# Tuning a minibinder against a cytidyltransferase-related enzyme

The target was a bacterial cytidyltransferase-related enzyme, possibly a single domain of it. The site in question is mostly helical, with a short stretch of loop.

Target sequence: MTTAITFGAFDLLHYGHLRLLARMAEMASHVIVGLATDEVIMACGKAAPFYRFEIRQEMLLHTCYVNQVLRHGSAIDGGGRVKIIQEKIDFVQSHQVNLVVMGSDWRGEYDFLKPYCDVCYLERTPDISTTKIKQQLSGAVMAD

The 64-residue starting binder: MIRVERDGDKLVVIFSVDGKDEEITFDVDDNEVDAVAYKDRDGYVVIHVFGARGRLVRTIEIKQ

The two are predicted to dock like this:
């Protein structure tokens, strides 16, 4: 069994996300998403996600590419110290992950996992992101 | 085994060289909130320092 993991918010799930997950399913028999909690997303100064964790999780599990979702961000508490990096290491070890797959705009930033597994960066689908979708929707609303 | 601990405004990196633990301390600012360390294939100890958003802020390489 080959296990791959990716990390992210996966908010407003779009086909760029799906193409990444489909590529992972070609590379591994078990695909895990380390899904950022709402709290982790907001602790980084971002707006609350459009979809809550439970909705994002449900959407991912319905893709037929994702076999498992892990709650990523339980190590954040009131101290401003974020344990999200160590949690990624813990997930890779505890789930016997063979491969971490990230979009290429993260190139190098997941290399700290190389002592534990292979790390692969895939080219992103151009011109699509949750940010661009939100920007386009906000522009339409403001014009009204 | 390489360990990284935060002690106030310092990061303490503990790693083994030939079975003996070594300790190196770095000053950090408010944007440097987490770190991990590992040994790469070329024998360097690589330390990645991350910000609150989990983005890489600084890389430190130590040849042993």
């Amino acid at each position: 069994m080959t296990t791959a993991i990716t990390f992210g918010a996966f908010d407003l799930l779009h086909y760029g996300h799906l193409r990444l997950l489909a590529r992972m399913a070609e590379m591994a028999s078990h695909v895990i998403v380390g899904l950022a909690t709402d709290e982790v997303i907001m602790a980084c100064g971002k707006a609350a996600p459009f979809y809550r964790f439970e909705i994002r999780q449900e959407m991912l599990l319905h893709t037929c590419y994702v076999n498992q979702v892990l709650r990523h961000g339980s190590a954040i508490d009131g101290g401003g110290r974020v344990k999200i990096i160590q949690e990624k290491i813990d997930f890779v070890q505890s789930h016997q992950v063979n491969l971490v797959v990230m979009g290429s705009d993260w190139r190098g930033e997941y290399d700290f996992l190389k002592p534990y597994c292979d790390v692969c960066y895939l080219e992103r689908t151009p011109d699509i992101s949750t940010t661009k979708i939100k920007q386009q929707l906000s522009g339409a609303v403001m014009a009204d | 085994m390489i360990r990284v601990e935060r002690d106030g405004d310092k990061l303490v990196v503990i790693f083994s060289v030939d079975g003996k633990d070594e300790e190196i301390t770095f000053d950090v600012d408010d944007n440097e909130v987490d770190a991990v360390a590992y040994k790469d294939r070329d024998g360097y100890v690589v330390i990645h320092v991350f910000g609150a958003r989990g983005r890489l802020v600084r890389t430190i390489e130590i040849k042993q």

The site takes in the target's Ala43 and Cys44, helical residues from Ile84 to Ile89, and a loop and helix running from Asp105 to Tyr116. Each trial mutated the best binder so far, called the working design, and was compared with it. All structures and binding effects here came from computation, not measurement.

## Trial 1: R6H, D34S and F50M

Let's talk about R6H, D34S and F50M. Together they hurt predicted binding. These positions lie on the binder's first, fourth and fifth strands. Neither the start nor the variant could be placed reliably on the target, so there were no contacts to explain the drop. The start remained the working design.

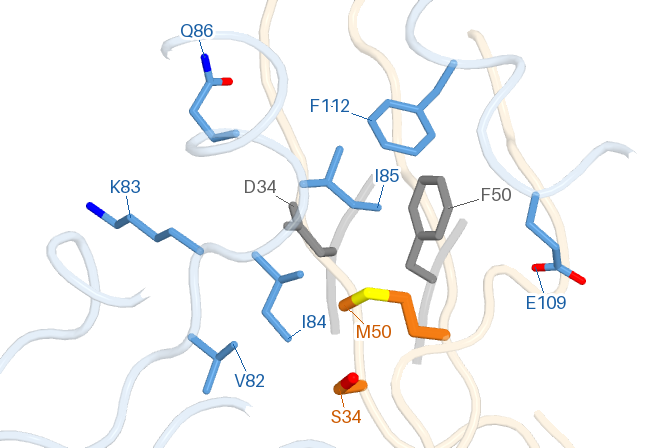
F50M and D34S near the target's Ile84, Ile85 and Phe112, with old side chains in gray, new ones in orange and target residues in blue. Here and below, any dashes link polar atoms that lie close in one sampled model; only those that persist from model to model count as bonds in the text.

## Trial 2: K20R and R53M

In the presence of K20R and R53M, predicted binding appeared enhanced. The binder now had a defined pose, with its loop residue Met53 resting against the target's Ala43, Cys44 and Ile84. That largely nonpolar patch may have been a poor home for a long, positively charged arginine. Arg20, on the third strand, made no lasting contact, though an indirect contribution was possible. Both mutations were kept.

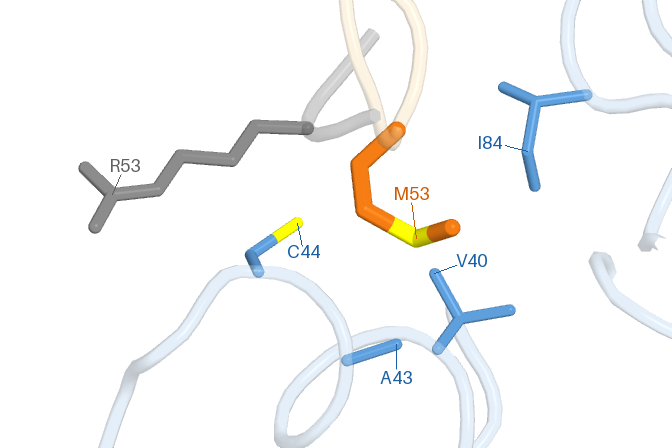
R53M beside the target's Ala43, Cys44 and Ile84.

## Trial 3: H48Q, A52K and Q64N

When H48Q, A52K and Q64N were modeled, the complex was stabilized. On the binder's fifth strand, His48 had leaned against the target's Phe112. Gln48 kept that contact and added hydrogen bonds to the backbone of Gly108 and Phe112, a natural job for a flexible amide. The binder's loop residue Lys52 newly grazed the target's Ala43 and Cys44, while its terminal Asn64 stayed clear.

The pose shifted too. The binder's Val36 met the target's Ile85, and its Tyr38 traded a hydrogen bond to the Asp111 backbone for packing against Asp111 and Phe112. Binder Met53 lost touch with Ala43. No single mutation could take the credit, and all three were carried forward.

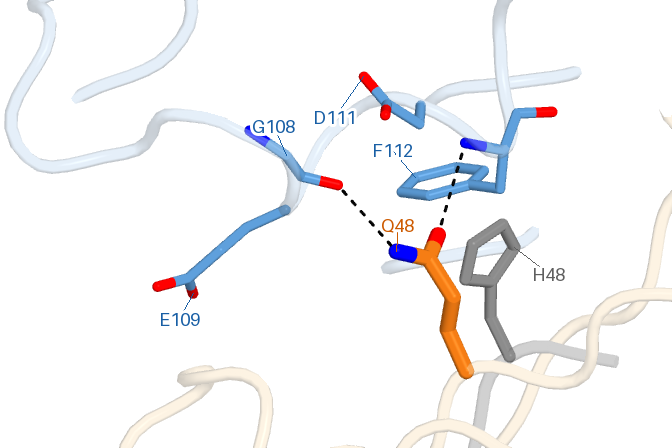
H48Q with the target's Gly108, Glu109, Asp111 and Phe112.

## Trial 4: V36K and Q48K

The V36K and Q48K form of the binder was predicted to grip the target far less tightly, and it lost its defined pose. Val36, on the fourth strand, had nestled against the target's Ile85 and Phe112, where a charge would probably be costly to bury. Lysine at 48 could donate hydrogen bonds but, unlike glutamine, could not accept them. Either change might have been responsible, and both were dropped.

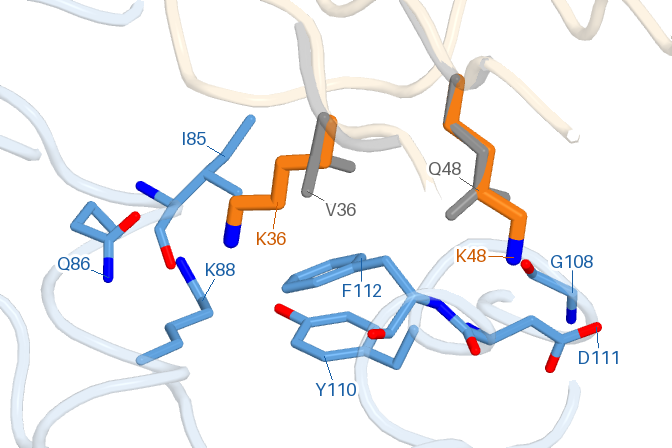
V36K and Q48K, laid onto the earlier pose, near the target's Ile85, Gly108 and Phe112.

## Trial 5: M53E and L56M

Let's talk about M53E and L56M. This pair of loop mutations helped predicted binding. Met53 had been lying against the target's Cys44, which Glu53 only brushed, so a greasy side chain seemed dispensable there. Met56 did what Leu56 had done, resting on the target's Glu109 and hydrogen bonding to it through the binder's backbone. The binder's Gln48 gained a bond to the Glu109 backbone, which may account for some of the improvement. Both mutations joined the working design.

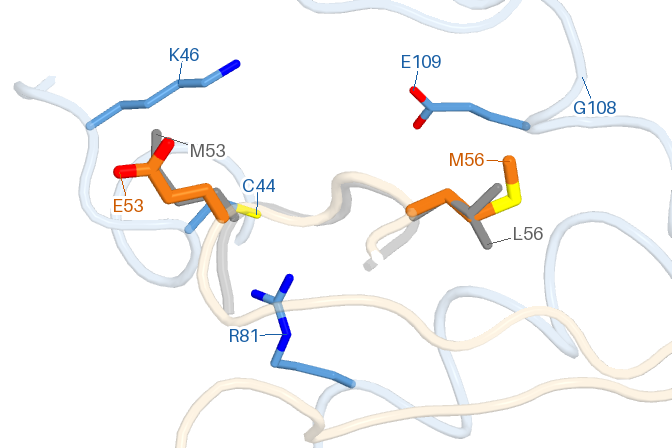
M53E and L56M with the target's Cys44, Lys46, Arg81 and Glu109.

## Trial 6: Y38E, F50D and K52N

In the presence of Y38E, F50D and K52N, predicted binding appeared greatly diminished, with no dependable pose. The binder's Tyr38 had covered the target's Asp111, Phe112 and Pro115, and its Phe50 had covered Ile85 and Phe112. Swapping both rings for acids probably stripped away nonpolar packing while bringing negative charge toward an already acidic helix. Lys52 had only skimmed the target's Ala43, Cys44 and Arg81. The set was discarded.

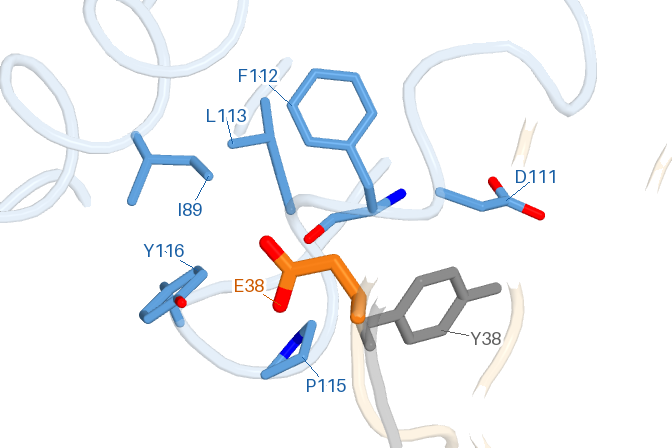
Y38E, laid onto the earlier pose, near the target's Asp111, Phe112 and Pro115.

## Trial 7: I2E and R41K

When I2E and R41K were modeled, the complex was stabilized. Ile2, on the binder's first strand, had made no persistent contact, whereas Glu2 lightly touched the target's Gln86 and Ile89. Loop position 41 stayed off the target with either side chain. Such faint contacts did little to explain the gain, but both mutations were kept.

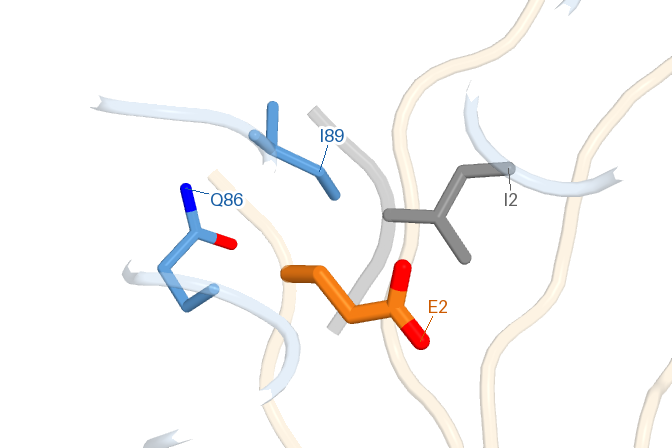
I2E beside the target's Gln86 and Ile89, with the old binder laid onto the new pose.

## Trial 8: F50M and M56E

The F50M and M56E form was predicted to hold the target far less tightly and could not be placed reliably. The binder's Met56 had lain against the target's Glu109, so a glutamate there would probably have set like charges side by side. Methionine at 50 remained nonpolar but lacked the flat ring that had rested on the target's Ile85. Neither mutation was retained.

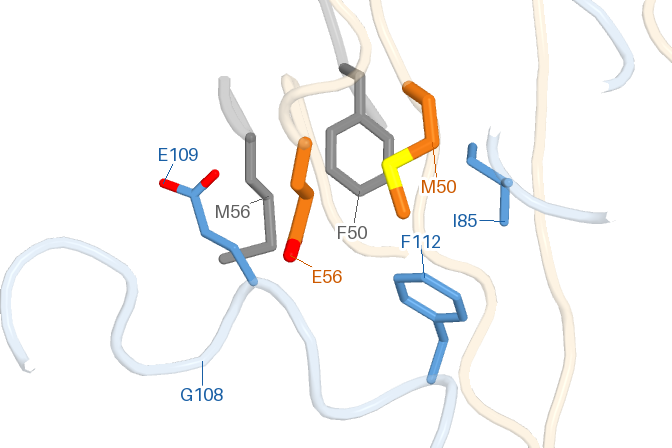
F50M and M56E with the target's Ile85, Glu109 and Phe112.

## Trial 9: I14Y, E22R and F50Y

Let's talk about I14Y, E22R and F50Y. They hurt predicted binding, although the pose survived. Tyr50 kept the old ring's contact with the target's Ile85, also reached Phe112, and hydrogen bonded to the Glu109 backbone. The binder's Gln48 lost its own bond to that backbone, so the new hydroxyl may simply have competed with it. Strand positions 14 and 22 stayed away from the target but could have affected the fold. The working design stood.

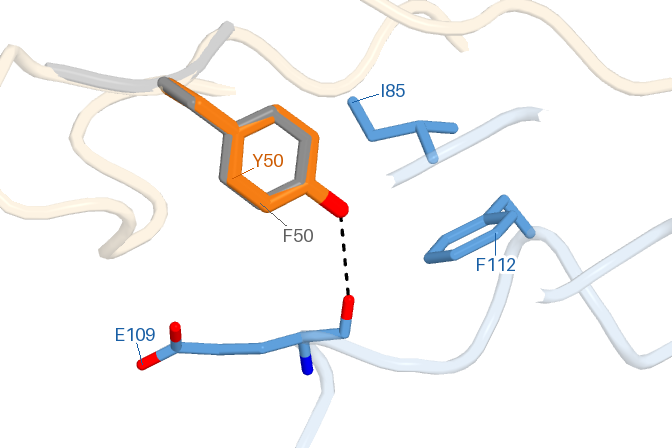
F50Y among the target's Ile85, Glu109 and Phe112.

## Trial 10: Q48F and K52A

In the presence of Q48F and K52A, predicted binding appeared sharply diminished, and no clear pose emerged. The binder's Gln48 had been hydrogen bonding to the target's backbone at Gly108, Glu109 and Phe112, which a phenyl ring cannot do. That seemed the likelier cause, since Lys52 had only grazed the target's Ala43 and Cys44, and earlier designs had found a pose with Ala52. Both were rejected.

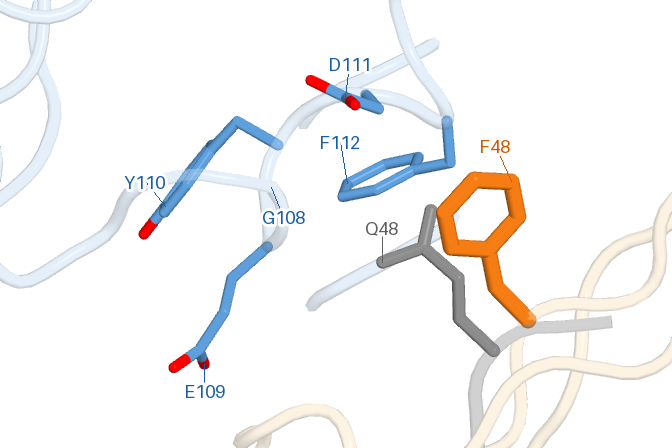
Q48F near the target's Gly108, Glu109 and Phe112.

## Trial 11: V36Y and Y38R

When V36Y and Y38R were modeled, the complex was strongly destabilized and its pose became uncertain. On the binder's fourth strand, compact Val36 had fitted against the target's Ile85 and Phe112, and tyrosine may have been too bulky there. Arg38 offered a charge that might have suited the target's Asp111, but gave up the ring that had lain across Phe112 and Pro115. The pair was dropped.

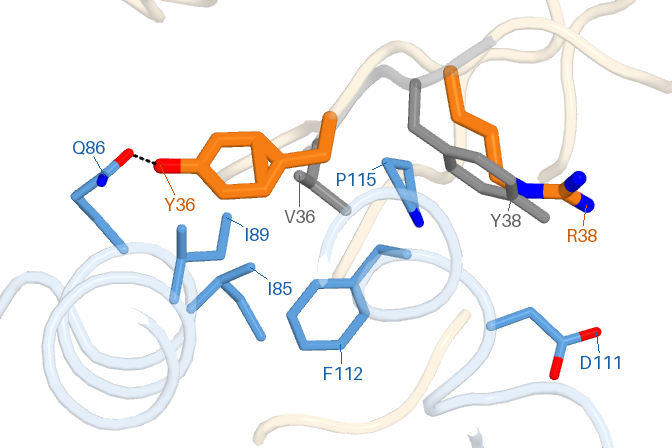
V36Y and Y38R near the target's Ile85, Asp111, Phe112 and Pro115.

## Trial 12: Y38E, K39F and R55E

The Y38E, K39F and R55E form was expected to grip far less tightly, and it found no settled pose. The binder's loop residue Arg55 had formed a salt bridge with the target's Glu109, leaned on that residue and Trp106, and hydrogen bonded to the Asp105 backbone. Reversing its charge probably turned attraction into repulsion. The Tyr38 ring was lost as well, while Lys39 had only brushed the target's Pro115. None of the three was kept.

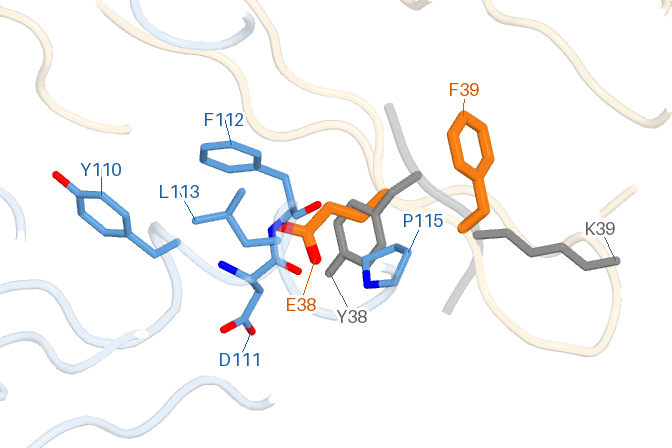
Y38E and K39F, laid onto the earlier pose, near the target's Asp111, Phe112 and Pro115.

## Trial 13: M1Y, Y38R and M56A

Let's talk about M1Y, Y38R and M56A. They badly hurt predicted binding and left the binder without a reliable placement. Its terminal Met1 had had no regular partner on the target. Tyr38 again gave way to a charged residue, and Ala56, though still capable of a backbone hydrogen bond, had little side chain to lay against the target's Glu109. Lost packing at either position was a plausible cause. The working design was unchanged.

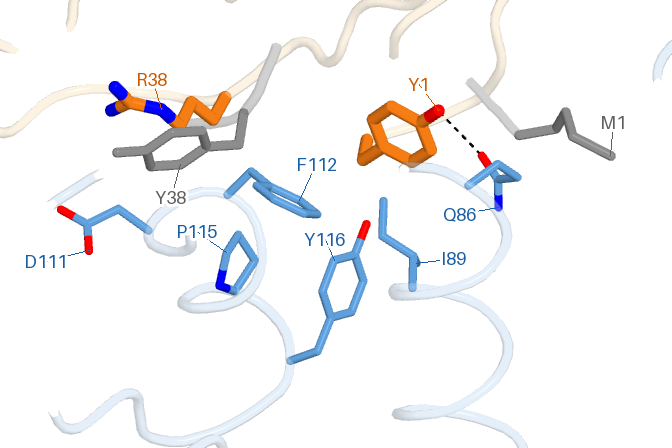
M1Y and Y38R with the target's Gln86, Ile89, Phe112 and Pro115.

## Trial 14: F50M, E53F and R55E

In the presence of F50M, E53F and R55E, predicted binding appeared much weaker, and the pose was again unresolved. The variant removed the binder's ring from the target's Ile85 and reversed the charge facing Glu109. It also put a bulky phenylalanine where Glu53 had just skimmed the target's Cys44. These effects could not be separated, and all three mutations were set aside.

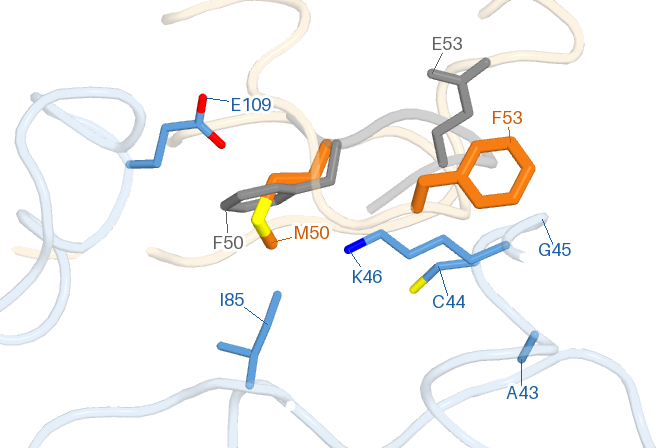
F50M and E53F, laid onto the earlier pose, near the target's Cys44, Ile85 and Glu109.

## Trial 15: V4L and E53Q

When V4L and E53Q were modeled, the complex was destabilized. Leu4, on the binder's first strand, lost valine's faint contact with the target's Arg81, while Gln53 grazed Cys44 just as Glu53 had. The negative charge at 53 or valine's preference for strands may have mattered, but the contacts gave no clear answer. Neither change was adopted.

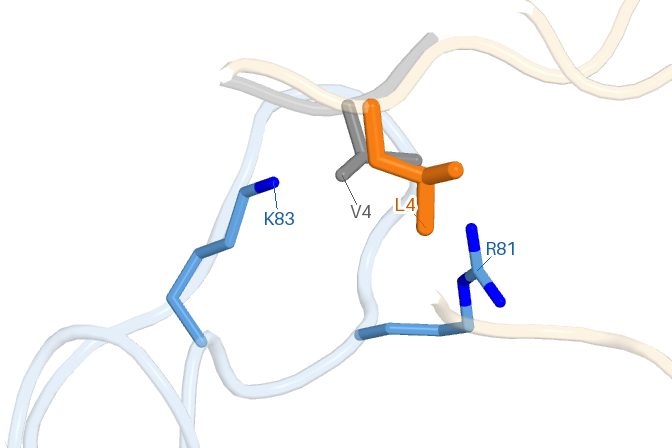
V4L near the target's Arg81 and Lys83.

## Trial 16: E2S, G51N and G54M

The E2S, G51N and G54M form was predicted to grip the target more tightly. The binder's loop residue Gly54 had only hovered by the target's Cys44, Trp106 and Glu109. Met54 settled against Cys44, Ile84 and Ile85, a nonpolar patch well suited to its flexible, greasy side chain.

Ser2 replaced glutamate's light contacts with a hydrogen bond from its backbone to the target's Gln86, and the binder's Asp34 came to rest on Ile85. Asn51 stayed out of the interface, as Gly51 had. The new packing was a plausible source of the gain, though it was not tested alone. All three were carried forward.

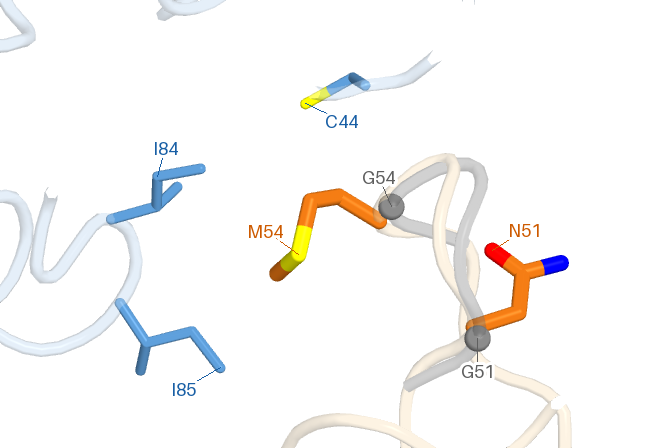
G51N and G54M with the target's Cys44, Ile84 and Ile85.

## Trial 17: V33F and Y44D

Let's talk about V33F and Y44D. They left predicted binding about the same. Phe33, on the fourth strand, reached the target's Arg81, which valine had not, while binder position 44 remained out of contact. The binder's Arg6 also pressed against Arg81, bringing like charges together, and the hydrogen bonds from binder Ser2 to Gln86 and binder Gln48 to Glu109 disappeared. Gains and losses may have canceled, and the working design stayed.

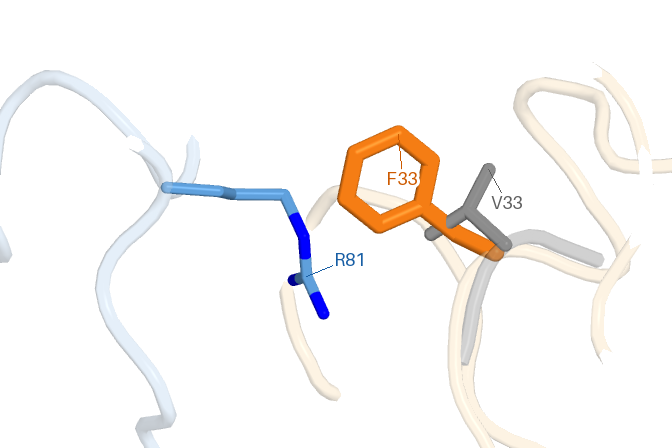
V33F beside the target's Arg81.

## The final design

The best binder came from trial 16. Its predicted binding was far better than the start's, and its interface was modeled with confidence. It carried I2S, K20R, R41K, H48Q, G51N, A52K, R53E, G54M, L56M and Q64N.

Final sequence: MSRVERDGDKLVVIFSVDGRDEEITFDVDDNEVDAVAYKDKDGYVVIQVFNKEMRMVRTIEIKN

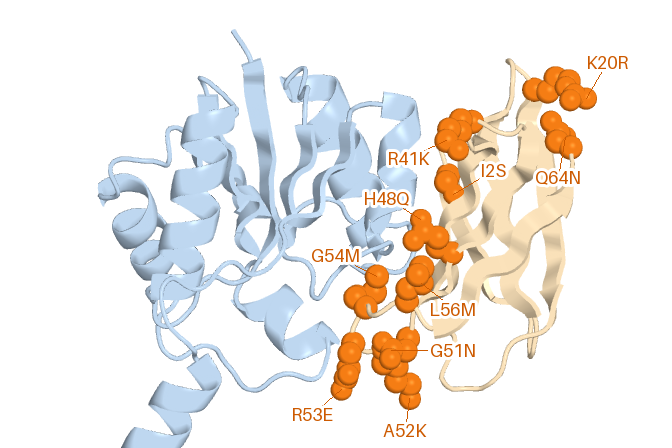
The final complex, with the target in pale blue, the binder in pale orange and side chains that differ from the start as orange spheres.

## What this target wants

The predictions favored a nonpolar core over the target's Ile85 and Phe112, made from the binder's compact Val36 and aromatic Phe50, with the Tyr38 ring extending to Pro115. Met54 added greasy contact with the target's Cys44, Ile84 and Ile85.

Alongside that core, they favored an amide at binder position 48 to hydrogen bond with the backbone of the target's Gly108, Glu109 and Phe112. They also favored arginine at 55 to pair with Glu109, and a long nonpolar side chain at 56 to lie against it. At the edge, binder Ser2 bonded through its backbone to Gln86, and binder Asp34 rested on Ile85.

Because mutations came in groups, the warnings are inferences. The predictions disfavored variants with charge at binder positions 36, 38 or 50, extra bulk at 36, lysine or phenylalanine at 48, methionine or tyrosine at 50, alanine at 56, or an acid at 55 or 56, facing the target's Glu109.